# Side-chain edits in a minibinder against pyrrolidone-carboxylate peptidase

The starting design is an 82-residue minibinder whose first strand pairs with an exposed strand of the target, an alphaproteobacterial pyrrolidone-carboxylate peptidase. All structures and outcomes here are computed predictions, not measurements.

Target: MTRNTRPPKSLLITGFEPFPGMPINPTSLLIKRLPMRLPDLFQNTLVQFALLPTTWSGRKSAASVLRAKLQPDAILHFGVAGKRRNISIETRAVNCATRIIPDAAGVHFPHVVLEKDAPAARYSTLPVKALQQASLRAGVPTSLSRDAGTYLCNATLWDSLRDGYKAAFVHVPPLPHPNDRTRPGYLQVEQACINIILETARRI

Starting design: MEYRALSLLIRLARNEVFIFLRDSDGERLKVEVRLRKDDDGRWRIISATASEYDPETGELVELPLPEELREFVEEIIERVLN

Binder Leu8 and Ile10 form backbone hydrogen bonds with target Phe49, and Ile10 also pairs with target Leu51. Binder Ser7 and Leu9 rest against the Phe49 side chain, while binder Phe20 and Tyr53 cover a helix carrying target Pro35 and Met36. On either side, binder Arg11 and Arg22 form salt bridges with target Glu17 and Asp40, respectively.

Each mutant edits the running best, initially this design, and is compared with it.

## 1. Leu8Phe, Phe20Leu

With Leu8Phe and Phe20Leu, the mutant is expected to be a weaker binder and is dropped. It has no reliable docked structure, so only the original contacts offer clues. Leucine may cover target Pro35 and Met36 less fully than the ring of Phe20, or phenylalanine may be too bulky where binder position 8 pairs with target Phe49.

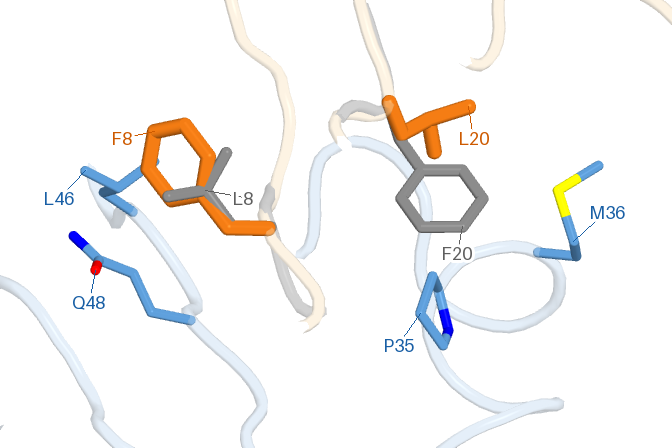
Leu8Phe and Phe20Leu near target Pro35, Met36, Leu46 and Gln48, with old side chains gray, new ones orange and target residues blue. Only one of the repeated predictions is pictured each time, with dashes for its possible hydrogen bonds; the text follows the consensus of the predictions, so the two can differ.

## 2. Ile10Lys, Arg28Glu

Combining Ile10Lys with Arg28Glu scores far below the running best and leaves the binder's placement uncertain. Lysine puts a charge where Ile10 lies against hydrophobic target Leu66. Glutamate cannot donate the hydrogen bond that Arg28 gives to the target Met36 backbone, and it may repel target Asp40. Either could explain the loss, and neither edit is kept.

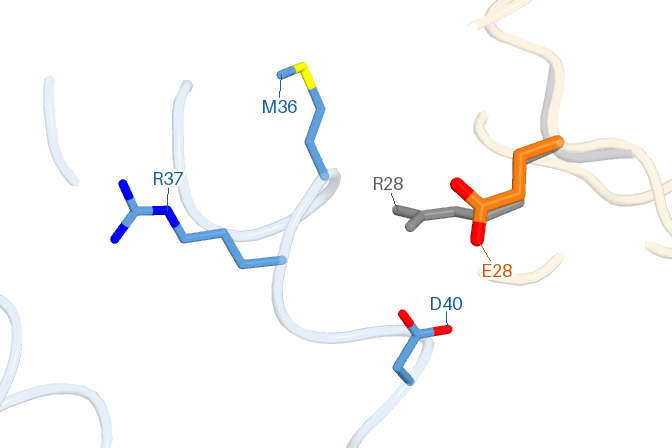
Arg28Glu near target Met36, Arg37 and Asp40, with the mutant laid onto the earlier design's pose.

## 3. Ser7Arg, Leu8Ile, Phe20Asn, Asn82Gln

For Ser7Arg, Leu8Ile, Phe20Asn and Asn82Gln together, the predicted effect is negative, and the starting design stays. No dependable complex emerges. Arginine may crowd the space beside target Phe49, and polar asparagine seems a poor cover for target Pro35 and Met36. The other edits retain similar chemistry, at the paired strand and at the terminus near target Lys69.

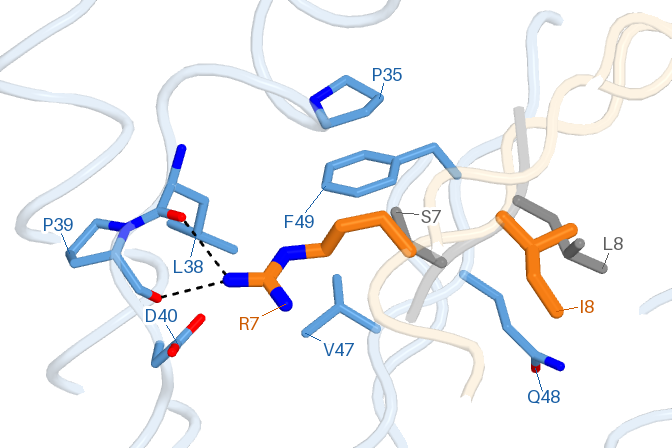
Ser7Arg and Leu8Ile near target Pro35, Pro39, Asp40, Val47 and Phe49.

## 4. Leu6Phe, Leu8Ile, Leu81Gln, Asn82Glu

The set Leu6Phe, Leu8Ile, Leu81Gln and Asn82Glu is predicted to destabilize the complex greatly and is discarded. The docking is too uncertain to identify a cause. A ring may fit poorly where binder Leu6 meets target Pro39. Near target Lys69, losing hydrophobic Leu81 could also loosen the end of the binder's helix.

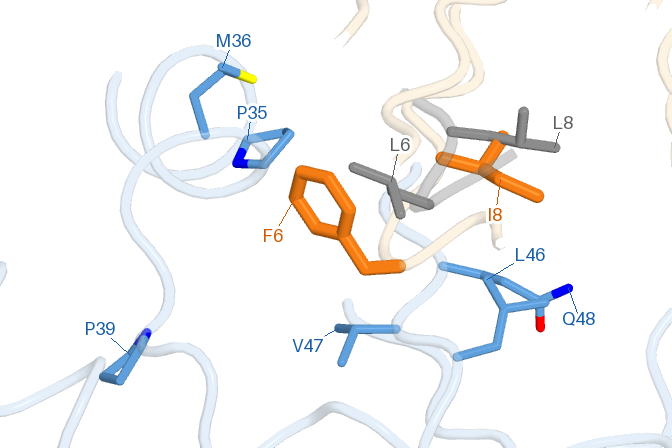
Leu8Ile and Leu6Phe near target Pro35, Pro39, Leu46, Val47 and Gln48.

## 5. Tyr53Phe, Glu78Asp

Carrying Tyr53Phe and Glu78Asp, the mutant is expected to be a much stronger binder and becomes the running best. Binder position 53, on the fourth strand, still lies against target Met36, and removing its hydroxyl may suit that nonpolar neighbor. Helix position 78 has no lasting target contact in either form, but the edits are not tested separately.

Elsewhere, binder Ser7 gains a hydrogen bond to the target Pro35 backbone, and the binder Leu81 backbone gains one to target Lys69. Binder Ile10 trades target Leu66 for Leu70 and loses its pairing with Leu51. These exchanges do not clearly explain so large a gain.

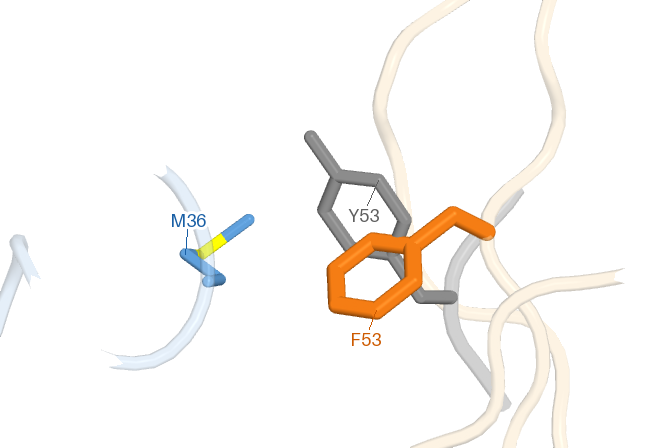
Tyr53Phe beside target Met36.

## 6. Arg4His, Arg28Val

Arg4His with Arg28Val scores below the running best, which is retained. Histidine does not preserve the salt bridge from binder Arg4 to target Asp40. Arg28 hydrogen-bonds to the backbone of target Met36 and Leu38, whereas short, nonpolar valine only grazes Met36. The binder shifts, and its Ser7 leaves target Pro35 and Val47. Losing polar contacts along this edge plausibly outweighs the new ones along the paired strands.

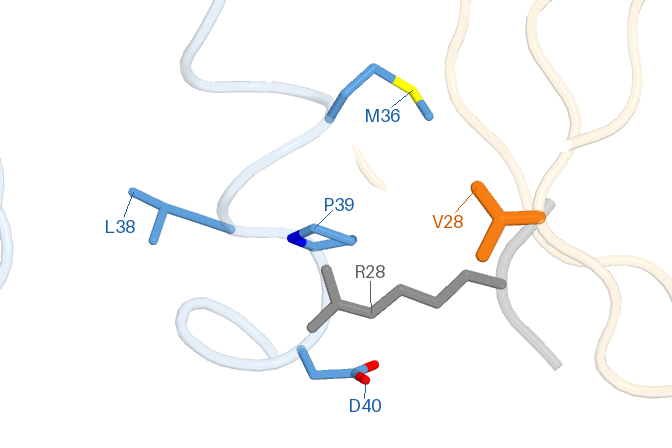
Arg28Val near target Met36, Leu38, Pro39 and Asp40.

## 7. Leu6Ile, Leu8Phe, Phe20Leu, Arg22Ile

The predicted effect of Leu6Ile, Leu8Phe, Phe20Leu and Arg22Ile is strongly negative, and the mutant is set aside. Its position on the target is unresolved. It repeats the edits of mutant 1 and also removes the charge that pairs binder Arg22 with target Asp40, a likely added cost. Binder Leu6 makes only glancing contact in the running best, so its role is unclear.

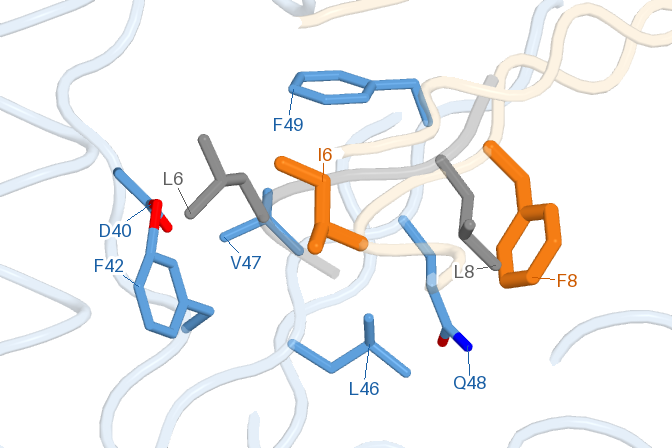
Leu8Phe and Leu6Ile near target Asp40, Phe42, Leu46, Gln48 and Phe49.

## 8. Ser7Ile, Leu9Val, Ile10Met, Arg28Leu

Together, Ser7Ile, Leu9Val, Ile10Met and Arg28Leu are expected to make a far weaker binder and are not adopted. No trustworthy pose is found. Nonpolar side chains at binder positions 7 and 28 cannot reproduce the hydrogen bonds to the target backbone at Pro35, Met36 and Leu38. Valine may also reach target Phe49 less well, and flexible methionine may support the strand less well than isoleucine.

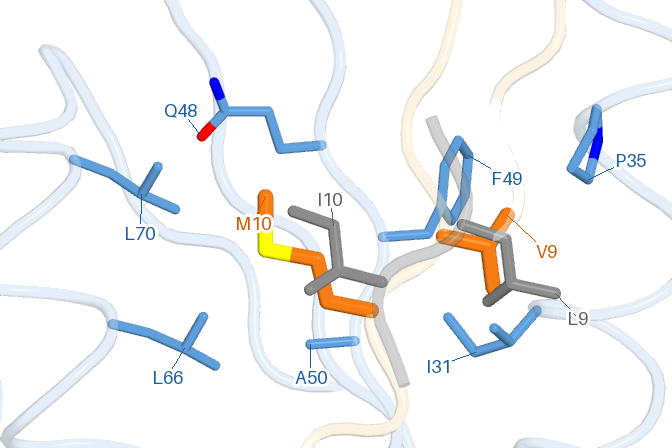
Ile10Met and Leu9Val near target Ile31, Pro35, Phe49, Leu66 and Leu70.

## 9. Arg4Glu, Leu8Ile

Arg4Glu and Leu8Ile are predicted to destabilize the complex, so the running best is unchanged. The charge reversal at binder position 4 removes the salt bridge with target Asp40. Ile8 keeps the backbone pairing with target Phe49 but lacks leucine's contacts with target Leu46, Val47 and Gln48. The binder moves, and regaining its Ile10 contacts with target Leu51 and Leu66 apparently does not compensate.

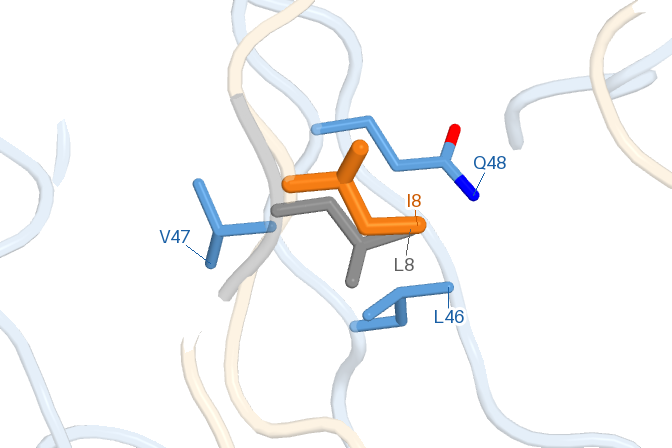
Leu8Ile beside target Leu46, Val47 and Gln48.

## 10. Arg4Glu, Leu8Ile, Arg22Lys, Asp23Ala

A mutant with Arg4Glu, Leu8Ile, Arg22Lys and Asp23Ala scores below the running best and is dropped. The pose shifts, with Ile8 again retaining only its pairing with target Phe49. Neither binder Glu4 nor Lys22 holds target Asp40, although lysine is positive. Arginine's reach and forked hydrogen-bonding group may matter at position 22. Binder position 23 has no persistent target contact before or after.

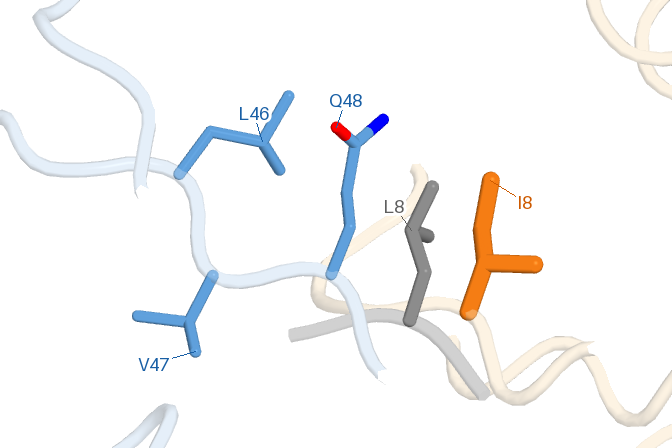
Leu8Ile near target Leu46, Val47 and Gln48.

## 11. Leu9Ile, Trp43Gln

The predicted effect is negative for Leu9Ile with Trp43Gln, and the pair is not carried forward. Binder Ile9 nevertheless extends its contact from target Phe49 to Ile31, Lys32 and Pro35, while binder Ser7 loses target Pro35 and Val47. Trp43 only brushes target Lys69, and glutamine loses even that. Removing the large ring might disturb the binder's own fold, though the contacts do not settle this.

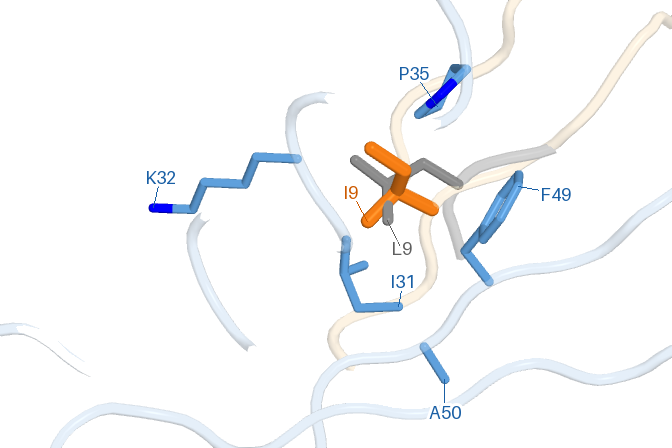
Leu9Ile among target Ile31, Lys32, Pro35, Phe49 and Ala50.

## 12. Arg14Lys, Arg28Tyr

Arg14Lys and Arg28Tyr are predicted to stabilize the complex, and this mutant becomes the running best. In a binder loop, Lys14 now touches target Glu17, where arginine had no stable partner. Tyr28 gives up arginine's hydrogen bonds to the target backbone, but lies against target Pro39 and Asp40 and hydrogen-bonds to the latter. A ring with a polar tip may suit this mixed surface, offering a combination that glutamate, valine and leucine lack.

The binder repositions, and its Arg4 releases target Asp40, so that salt bridge appears dispensable here. The gain cannot be assigned to either edit alone.

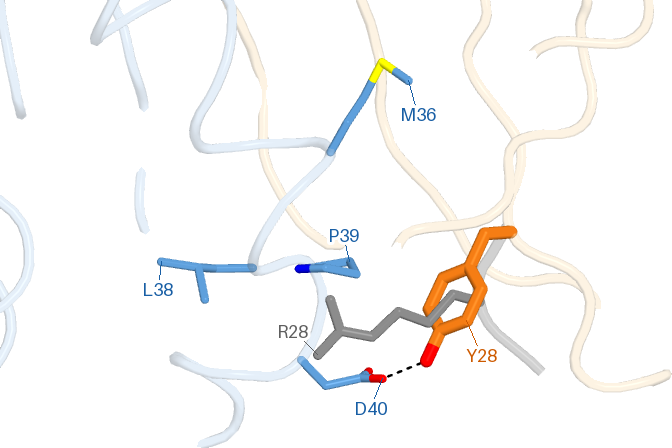
Arg28Tyr near target Met36, Leu38, Pro39 and Asp40.

## 13. Leu6Ile, Leu8Met, Leu12Phe, Arg22Ser

With Leu6Ile, Leu8Met, Leu12Phe and Arg22Ser, the design scores far below the running best and is discarded. Binder Phe12 makes broader contact than leucine, reaching target Pro53, Ala62 and Leu66, but binder Ile10 loses Leu66. Met8 keeps its pairing with target Phe49 while losing a hydrogen bond to Gln48.

At the other edge, binder position 6 moves from target Pro39 to Phe42. Serine cannot replace the Arg22 salt bridge to target Asp40, and binder Tyr28 loses both Pro39 and its hydrogen bond to Asp40. Loosening around this target loop probably outweighs the added packing.

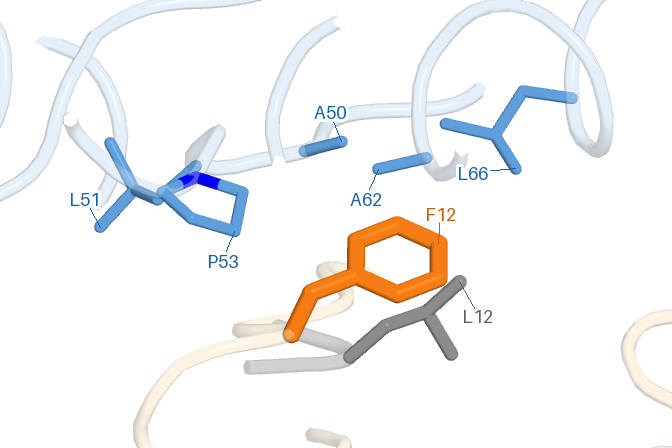
Leu12Phe near target Ala50, Leu51, Pro53, Ala62 and Leu66.

## 14. Phe20Trp, Leu60Glu

The edits Phe20Trp and Leu60Glu are expected to give a much weaker binder and are not kept. Trp20 still covers target Pro35 and Met36, but Glu60, on the binder's fifth strand, makes only marginal contact where leucine rested on Met36. Binder Lys30 and Phe53 also lose Met36. The larger ring, the new charge or both may disrupt the hydrophobic enclosure of this methionine.

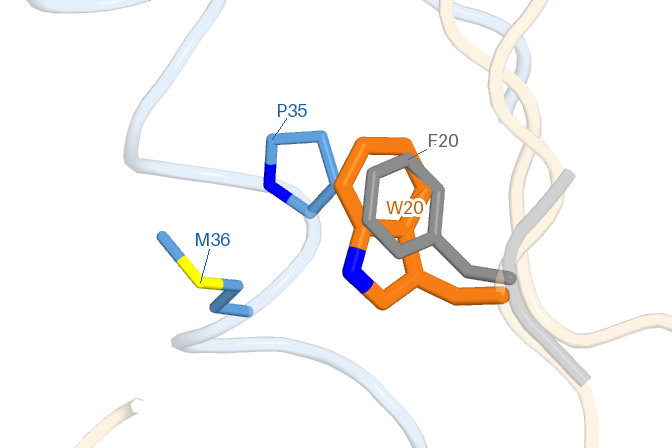
Phe20Trp beside target Pro35 and Met36.

## 15. Ser7Thr, Leu8Ile, Leu9Ile, Arg11Asn

The combination of Ser7Thr, Leu8Ile, Leu9Ile and Arg11Asn scores above the running best and replaces it. Binder Thr7 adds contact with target Pro35 and a hydrogen bond to the Val47 backbone. Ile8 stays paired with target Phe49, though it loses a hydrogen bond to Gln48. Ile9 exchanges target Lys32 and Ala50 for Ile31 and Pro35 while keeping Phe49. These side chains all branch at the beta carbon, which generally favors strands. Ile8 and Ile9 also occur in lower-scoring mutants, so any benefit may depend on their neighbors.

Binder Asn11 hydrogen-bonds to target Glu17 and removes a positive charge near target Lys32, which may relieve repulsion. Binder Lys14 takes over the salt bridge to Glu17.

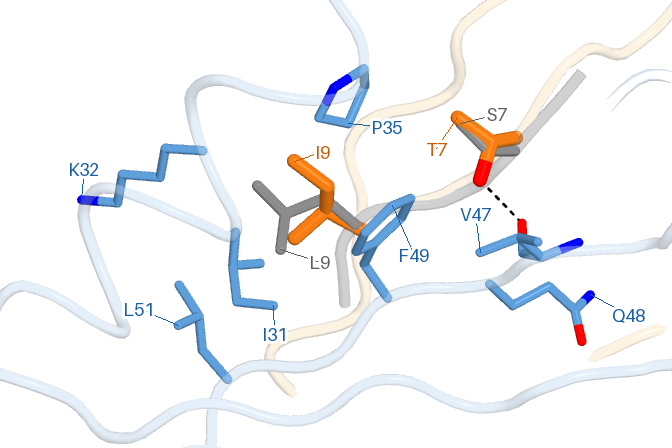
Leu9Ile and Ser7Thr near target Ile31, Pro35, Val47, Phe49 and Leu51.

## The resulting design

Mutant 15 is the overall best, with a confidently modelled interface and a predicted result far above the start. It carries Ser7Thr, Leu8Ile, Leu9Ile, Arg11Asn, Arg14Lys, Arg28Tyr, Tyr53Phe and Glu78Asp.

Final design: MEYRALTIIINLAKNEVFIFLRDSDGEYLKVEVRLRKDDDGRWRIISATASEFDPETGELVELPLPEELREFVEEIIDRVLN

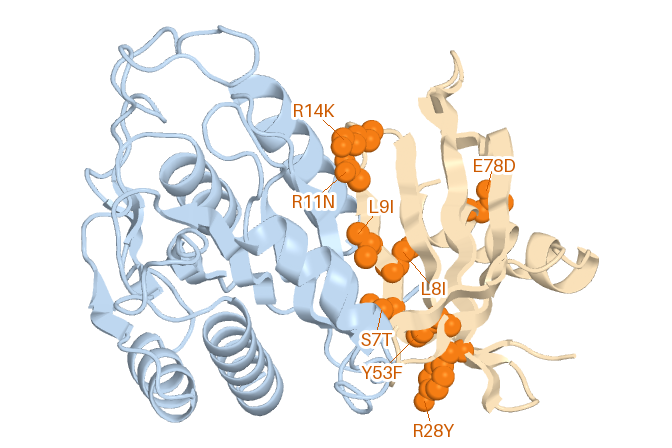
The final complex, with the target pale blue, the binder pale orange and side chains that differ from the start as orange spheres.

## What the predictions favor

The predictions favor a binder strand paired with target Phe49 and Leu51. The best version has a small hydroxyl-bearing residue at binder position 7 and isoleucines at 8 to 10, with Ile9 against target Ile31 and Pro35 and Ile10 against Leu66. Target Met36 appears to prefer a nonpolar cover, supplied by binder Phe20, Phe53 and Leu60.

Polar groups are favored at the edges. Target Asp40 is met by binder Arg22 and by Tyr28, whose ring also covers target Pro39. Target Glu17 is met by neutral binder Asn11 and positive Lys14, an arrangement that avoids placing a positive charge at position 11, close to target Lys32.

The predictions argue against replacing binder Leu6, Ile10, Phe20 or Arg22, since every mutant that does so scores lower. They also disfavor phenylalanine at binder position 8, charge at 60, and acidic or purely aliphatic side chains at 28. Because every mutant combines edits, these preferences remain inferences.